Client: The target is the chemotaxis protein CheC from Sulfolobaceae: MIIKSIRILFKFSYPYTLDLRDMIRILKDLSYVISDNLPLTPPGSMILGSVTALKDDLIVEFNNITGTISFFIQSLDKIDLVEEDLRRIIGNLNLGKIDYIELSLEMIFNGKLNLNLNMLGGEVVGLEVSSEKKNVRINSYMAMANSYSVLITYKLNEIKELDKVTEEINRDIQELENKGLR
The starting minibinder is: SLLSSWVRDYLRERGLGPRTTYFLVDMDTGEIKPVNTDYDPEEEEKVLEEIRKIVEDYQARKKQ

Co-folded model of the target and the binder:
């Protein structure tokens, strides 16, 4: 199994209270590489949009139209770096409350997915399993051999749940590997 | 100082880089000027509608 990416999205209550320039300033202070070719802002105007910034093992995207901050990482052990930078951002900006958090893992598993199920004149090549807090999409990886893809999305309510989600993720990965052999 | 190979590969695979896309918005008049945007027309209209809602909410709060 290979983790292609992990996305951690934070949705805030007050997206438009912050000019995009203020976020760019803080990301620069946190040593992110960022494009900052912004014009002078006339009185009464705001800069609304998105910025993507890069640091060593982290990619961050902020959008003040949707009120979201997304971090992209390769491994679960980088969650503590995400939390550290997020707390610095929140401590310097008035973003309001966190409405929800989504953690998504994009993974590739070895082995052919065999569901042994046909319907509507075709072979079932994927599953979606959904609950209130978790969505799992399993699909045959197209054309390229002996693999299948899995996207898991976890819905969380607060930052401290990130400290515990790794145990659930590891259990879920093990369950998927065991069932993928069937 | 240096970006990891994973970050570089992730960006290359998706055609991304450090980027700022934005609208300059006059919050008093509601005039919107797109700058460095690459939305397709349907997606851009959805974004513009969200911006109009933000402007309307701002103006309503300022009025009170």
């Amino acid at each position: 199994m290979i983790i292609k990416s992990i996305r951690i999205l934070f949705k805030f209550s007050y997206p438009y209270t912050l000019d995009l320039r203020d976020m760019i300033r803080i990301l620069k202070d946190l040593s992110y590489v960022i494009s900052d070719n912004l014009p002078l802002t006339p009185p009464g105007s705001m800069i609304l949009g998105s910025v993507t910034a890069l640091k060593d093992d982290l990619i961050v995207e902020f959008n003040n139209i949707t009120g979201t901050i997304s971090f992209f990482i390769q491994s679960l052990d980088k969650i503590d770096l995400v939390e550290e930078d997020l707390r610095r951002i929140i401590g310097n900006l008035n973003l309001g409350k966190i409405d929800y958090i989504e953690l998504s893992l994009e993974m590739i598993f070895n082995g052919k997915l065999n569901l042994n199920l046909n319907m509507l004149g075709g072979e079932v090549v994927g599953l979606e399993v959904s609950s209130e807090k978790k969505n799992v999409r399993i699909n045959s990886y197209m054309a390229m051999a002996n693999s299948y893809s899995v996207l898991i999305t976890y819905k969380l309510n607060e930052i401290k749940e990130l400290d515990k989600v790794t145990e659930e993720i590891n259990r879920d990965i093990q369950e998927l590997e065991n069932k993928g052999l069937r | 100082s240096l970006l990891s190979s994973w970050v570089r590969d992730y960006l290359r695979e998706r055609g991304l880089g450090p980027r700022t896309t934005y609208f300059l918005v006059d919050m008093d008049t509601g005039e919107i000027k797109p700058v460095n945007t690459d939305y397709d027309p349907e997606e851009e209209e959805k974004v513009l509608e969200e911006i109009r809602k933000i402007v309307e909410d701002y103006q309503a709060r300022k009025k009170q």

Consultant: All structures and binding effects here are computed, not measured.

Client: Before I order the binder swaps S4→V + R19→Q, do they hurt binding?

Consultant: Yes, predicted binding suffers. S4 hydrogen-bonds to target D56 and D57, and R19 pairs backbones with target T52. Their replacements only graze the target, so either loss could matter.

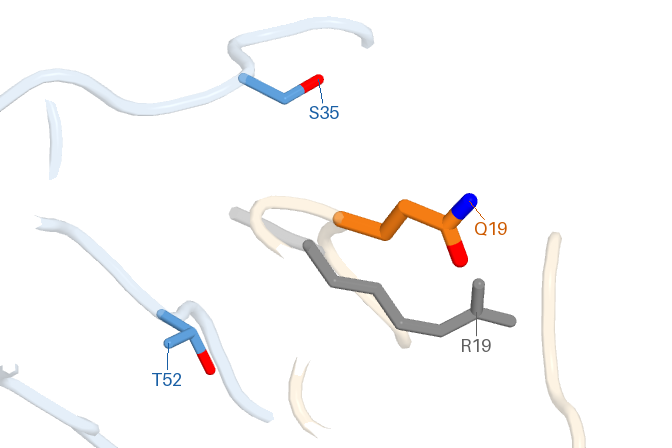
R19→Q beside target S35 and T52, with the old side chain gray, the new orange and target residues blue. Throughout, dashed lines are the polar contacts of just the one model drawn; some don't hold up in repeat predictions, and the text doesn't count them.

Client: Does L24→A + R61→K disrupt association?

Consultant: No, modelled association is essentially unaffected. Alanine gives up the strand's contact with target P42, while lysine hydrogen-bonds to target Y16, where arginine rested. The starting design remains the current lead.

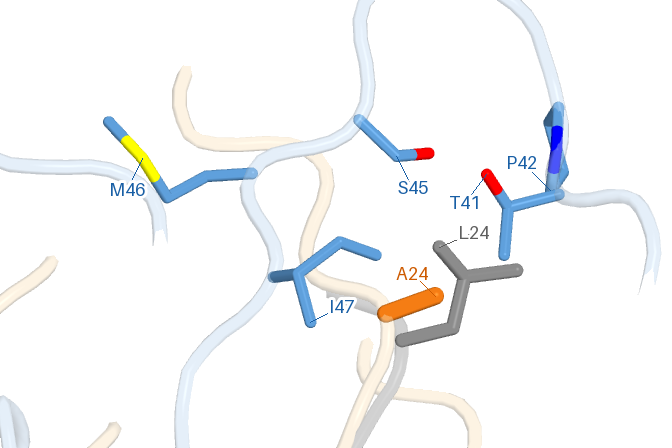
L24→A near target P42, M46 and I47.

Client: Does L11→R + L24→F reduce the binder's hold?

Consultant: Yes, the predicted hold is reduced. F24 reaches more target residues, including P39 and I47, but R11 abandons target L54 and I59, and the binder shifts. That greasy patch probably suits a charge poorly.

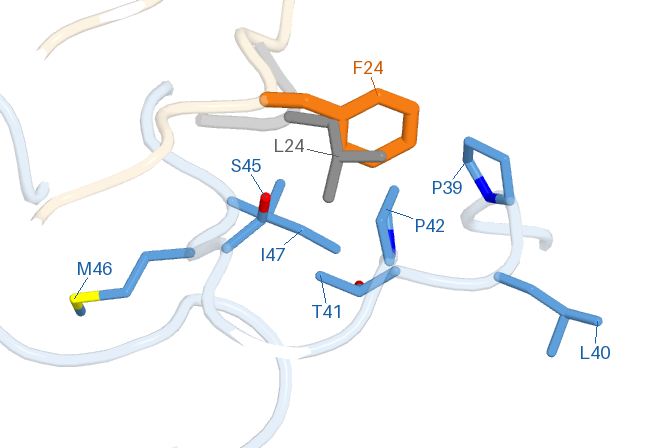
L24→F among target P39, T41, P42 and I47.

Client: Tell me whether L2→K + L3→M + V7→Q + D40→T affects binding.

Consultant: It doesn't appear to in the predictions. Q7 adds hydrogen bonds to the target backbone at D56 and L58, but binder S4 loses its bonds to D56, perhaps an even trade. M3 still touches target L54, while K2 and T40 make no lasting contact.

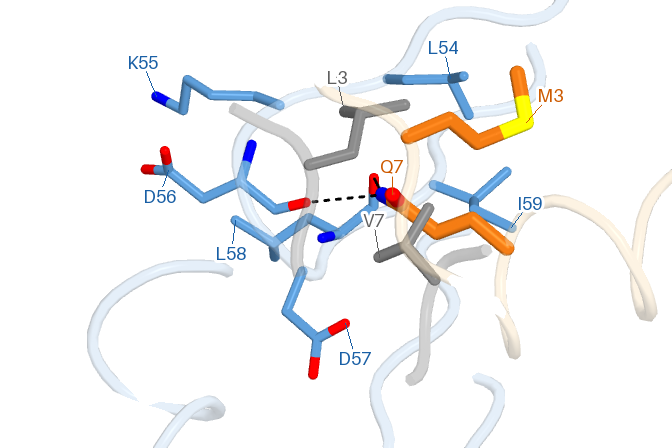
V7→Q and L3→M along target L54 to I59.

Client: Does V7→Q + E13→K + R14→F + V35→G favour binding or disfavour it?

Consultant: The predictions favour it, making this the current lead. In the first helix, F14 lies against target S5 and F72, removing a positive charge near target K4. K13 takes over the salt bridge to target E106, Q7 bonds to target K55's backbone, and G35 makes no steady contact. Better-matched chemistry is plausible, but no single swap earns the credit.

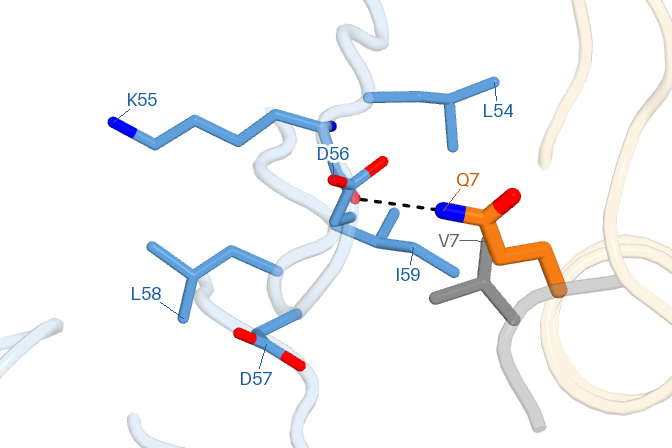
V7→Q beside target K55 and I59.

Client: What's the likely effect of L3→I + T20→P?

Consultant: Likely a gain in binding, and this becomes the current lead. The contacts don't explain it: position 3 still meets target L54, and position 20 target L38 and V51. Proline may stiffen the loop leading into the binding strand.

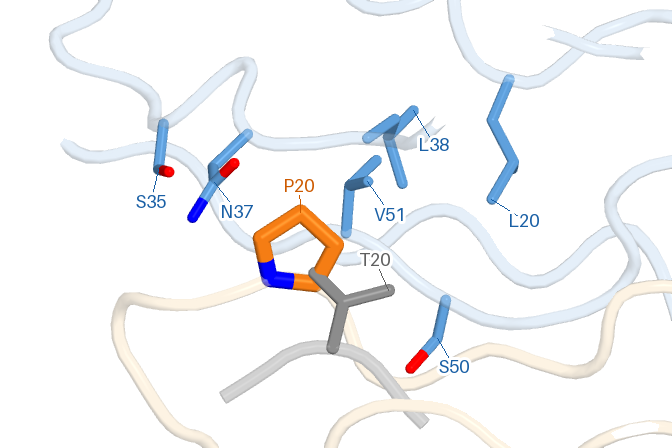
T20→P beside target L38 and V51.

Client: Would Q7→R + V25→F hurt binding?

Consultant: Yes, predicted binding suffers badly. Arginine loses glutamine's bonds to the target backbone at K55 and L58. F25 keeps its backbone pairing with target M46, but neighbouring binder L24 leaves target P42, suggesting the ring crowds the strand.

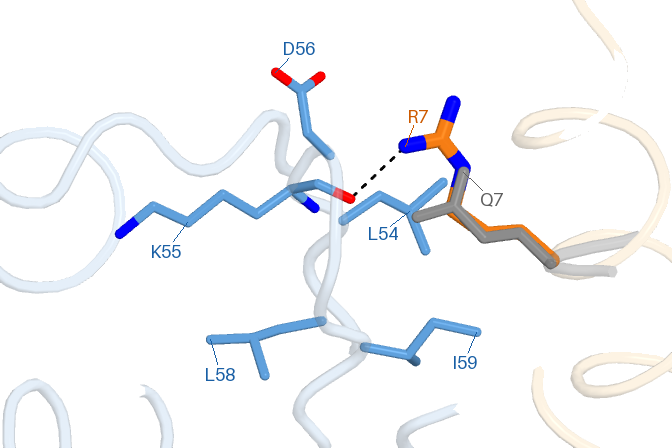
Q7→R near target L54, K55 and L58.

Client: Does L11→P + F14→L + L24→Y + I51→L disrupt association?

Consultant: Yes, severely in the model. P11 loses target L54, and L14 loses target S5 and F72. Y24 and L51 retain the old contacts, so I suspect the first helix, where proline would interrupt backbone hydrogen bonding.

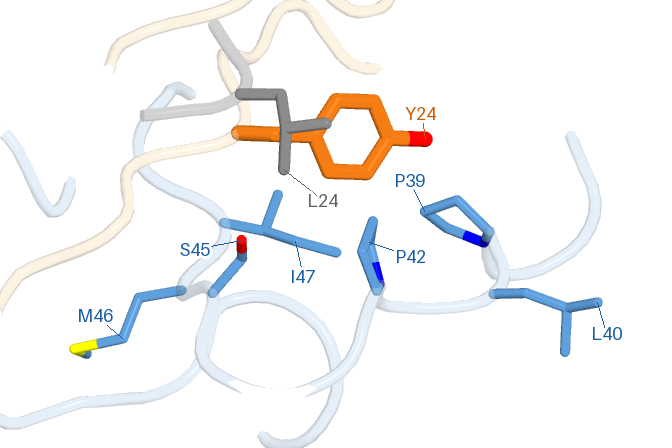
L24→Y beside target P42 and I47.

Client: Does F23→L + L24→Y + V25→Y + D26→N loosen the hold?

Consultant: Yes, the predicted hold falls sharply, and no reliable bound arrangement emerges. In the current lead, F23 and V25 pair backbones with target L48 and M46. Rewriting this strand may upset that pairing, though there are no trustworthy new contacts to inspect.

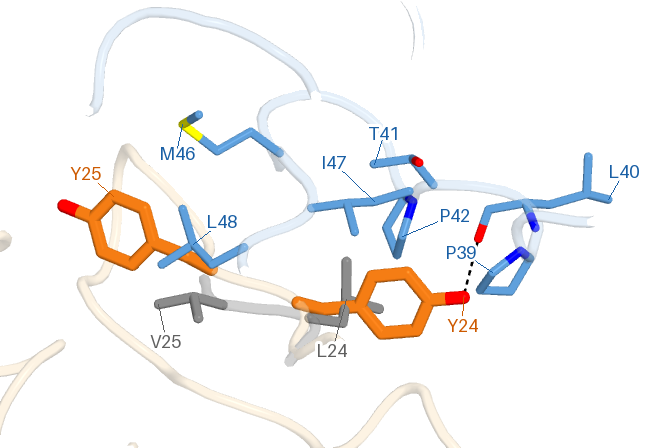
L24→Y and V25→Y near target P42, M46 and L48.

Client: Tell me whether I3→L + Y10→I changes binding.

Consultant: Not appreciably, by prediction. L3 only brushes target L54. I10 loses tyrosine's hydrogen bonds to the target backbone at K4 and I73 but still covers target I59 and F72, which may be what counts. The current lead stays.

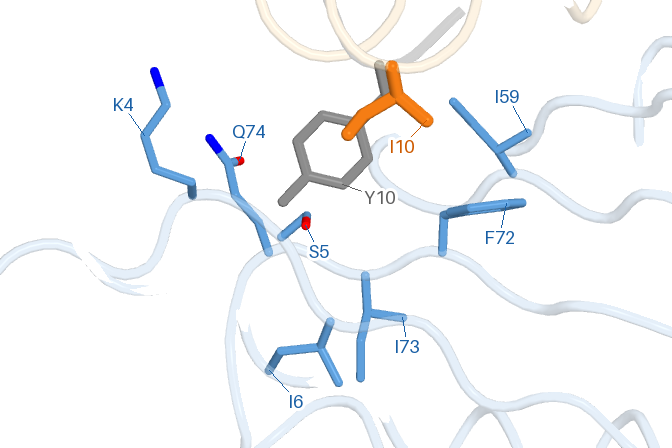
Y10→I beside target K4, I59, F72 and I73.

Client: Is E50→Q + R61→Q favourable or unfavourable?

Consultant: Neither, the model suggests. On the second helix, Q50 settles against target I65, while Q61 keeps a hydrogen bond to target Y16 and loses target Y14. Neither charge seems essential.

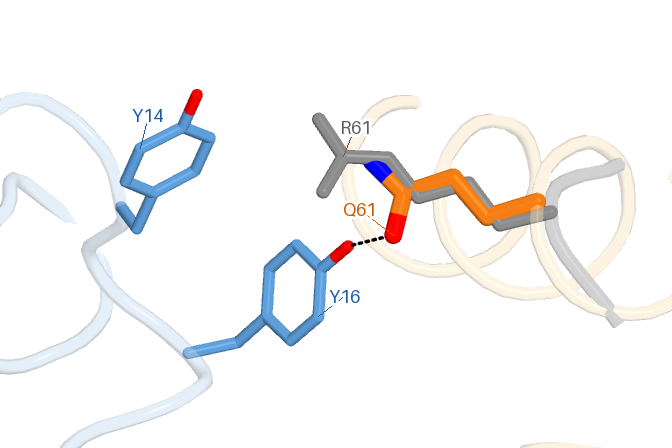
R61→Q near target Y14 and Y16.

Client: What should I expect from Y10→I + K13→E + F14→Y + R61→A?

Consultant: Likely no real change in binding. I10 and Y14 both keep touching target F72, but E13 puts a like charge beside target E106, and A61 loses both target tyrosines. Those polar contacts may contribute little, or new backbone bonds from binder W6 and Q7 may compensate.

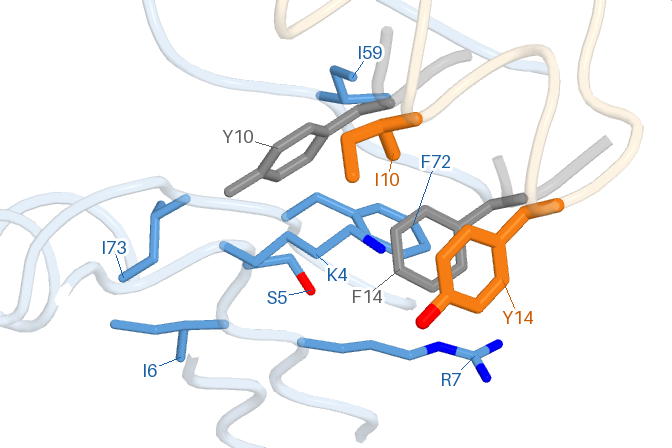
Y10→I and F14→Y near target S5, I59 and F72.

Client: Before I order L24→F + V25→M, does it harm binding?

Consultant: Yes, the predicted loss is large. F24 spreads across target P39 to P42, and M25 keeps valine's contacts. However, binder P20 leaves target L38 and V51, and binder T21 loses its backbone bond to target S50. The extra bulk may pry up the strand's beginning.

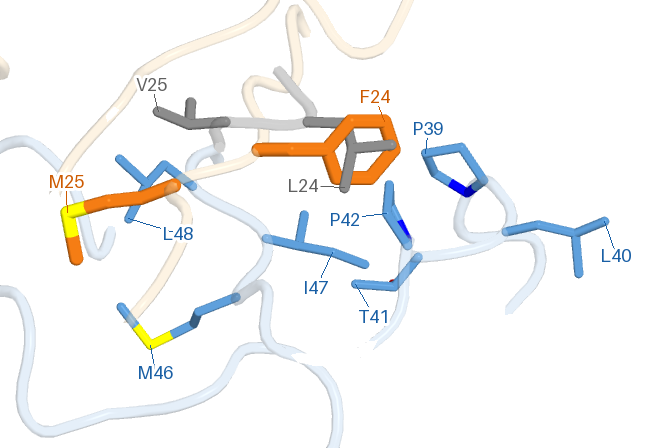
L24→F and V25→M near target P39, P42, M46 and L48.

Client: Does L24→S + V25→R disturb association?

Consultant: Yes, computed association is heavily disrupted, leaving no dependable binding position. Polar side chains replace hydrophobic ones that faced target P42 and L48. Since a design with alanine at 24 is tolerated, the bulky, charged R25 is the likelier cause.

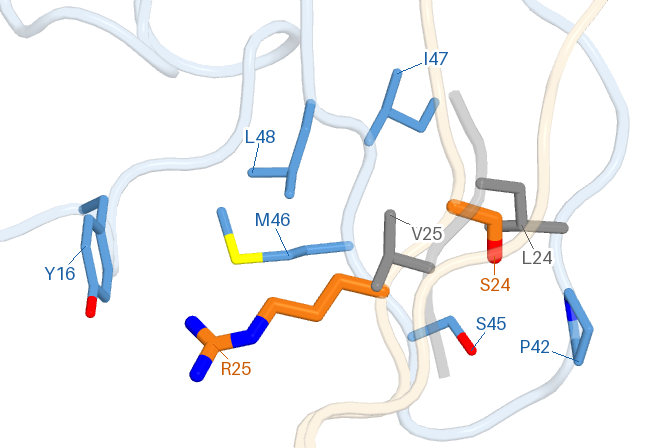
L24→S and V25→R near target P42, M46 and L48.

Client: Does Y10→Q + V25→L + I54→L + R61→F weaken the hold?

Consultant: Yes, the predicted hold is greatly reduced. Q10 keeps only target I59, losing F72, and binder L54 loses target I65. F61 rests against target Y14 and Y16, while L25 preserves valine's contacts. Blame is uncertain, but every design replacing V25 fares much worse, always alongside other swaps.

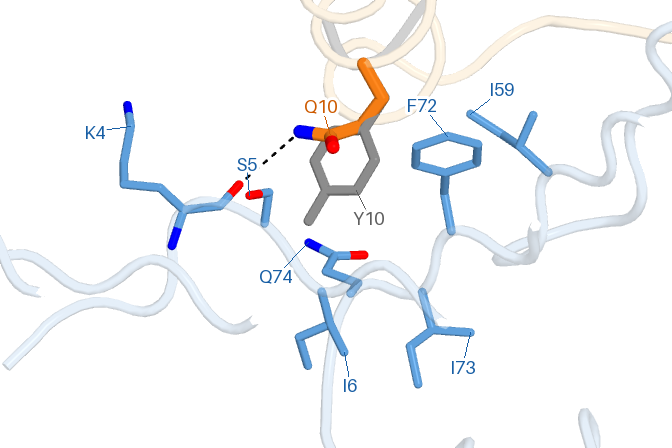
Y10→Q near target I59 and F72.

Client: Which design is best overall?

Consultant: The one carrying L3→I + V7→Q + E13→K + R14→F + T20→P + V35→G, with a confidently modelled interface and better predicted binding than the start: SLISSWQRDYLRKFGLGPRPTYFLVDMDTGEIKPGNTDYDPEEEEKVLEEIRKIVEDYQARKKQ

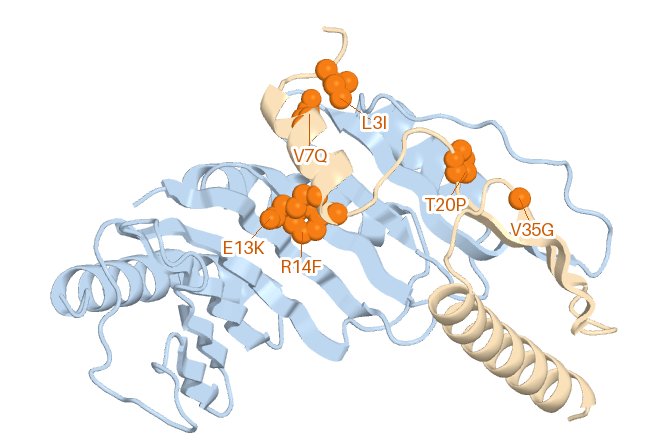
The final complex, target pale blue and binder pale orange, with changed side chains as orange spheres.

Client: So what does this target want?

Consultant: The predictions favour a binder strand whose T21, F23, V25 and M27 pair backbones with target S50, L48, M46 and G44. Keep the compact, beta-branched valine at 25, leucine or perhaps alanine at 24, and P20 just ahead of the strand.

In the first helix, they favour W6 and Q7 beside target I59, a hydrophobic residue at 10 and an aromatic at 14 against target F72, and leucine at 11 against target L54. In the second, binder I51 and I54 cover target L48 and I65, while the charge at 61 looks optional.

Avoid larger residues at 25, aromatics at 24, and arginine or proline at 11, remembering that these warnings all come from combined swaps.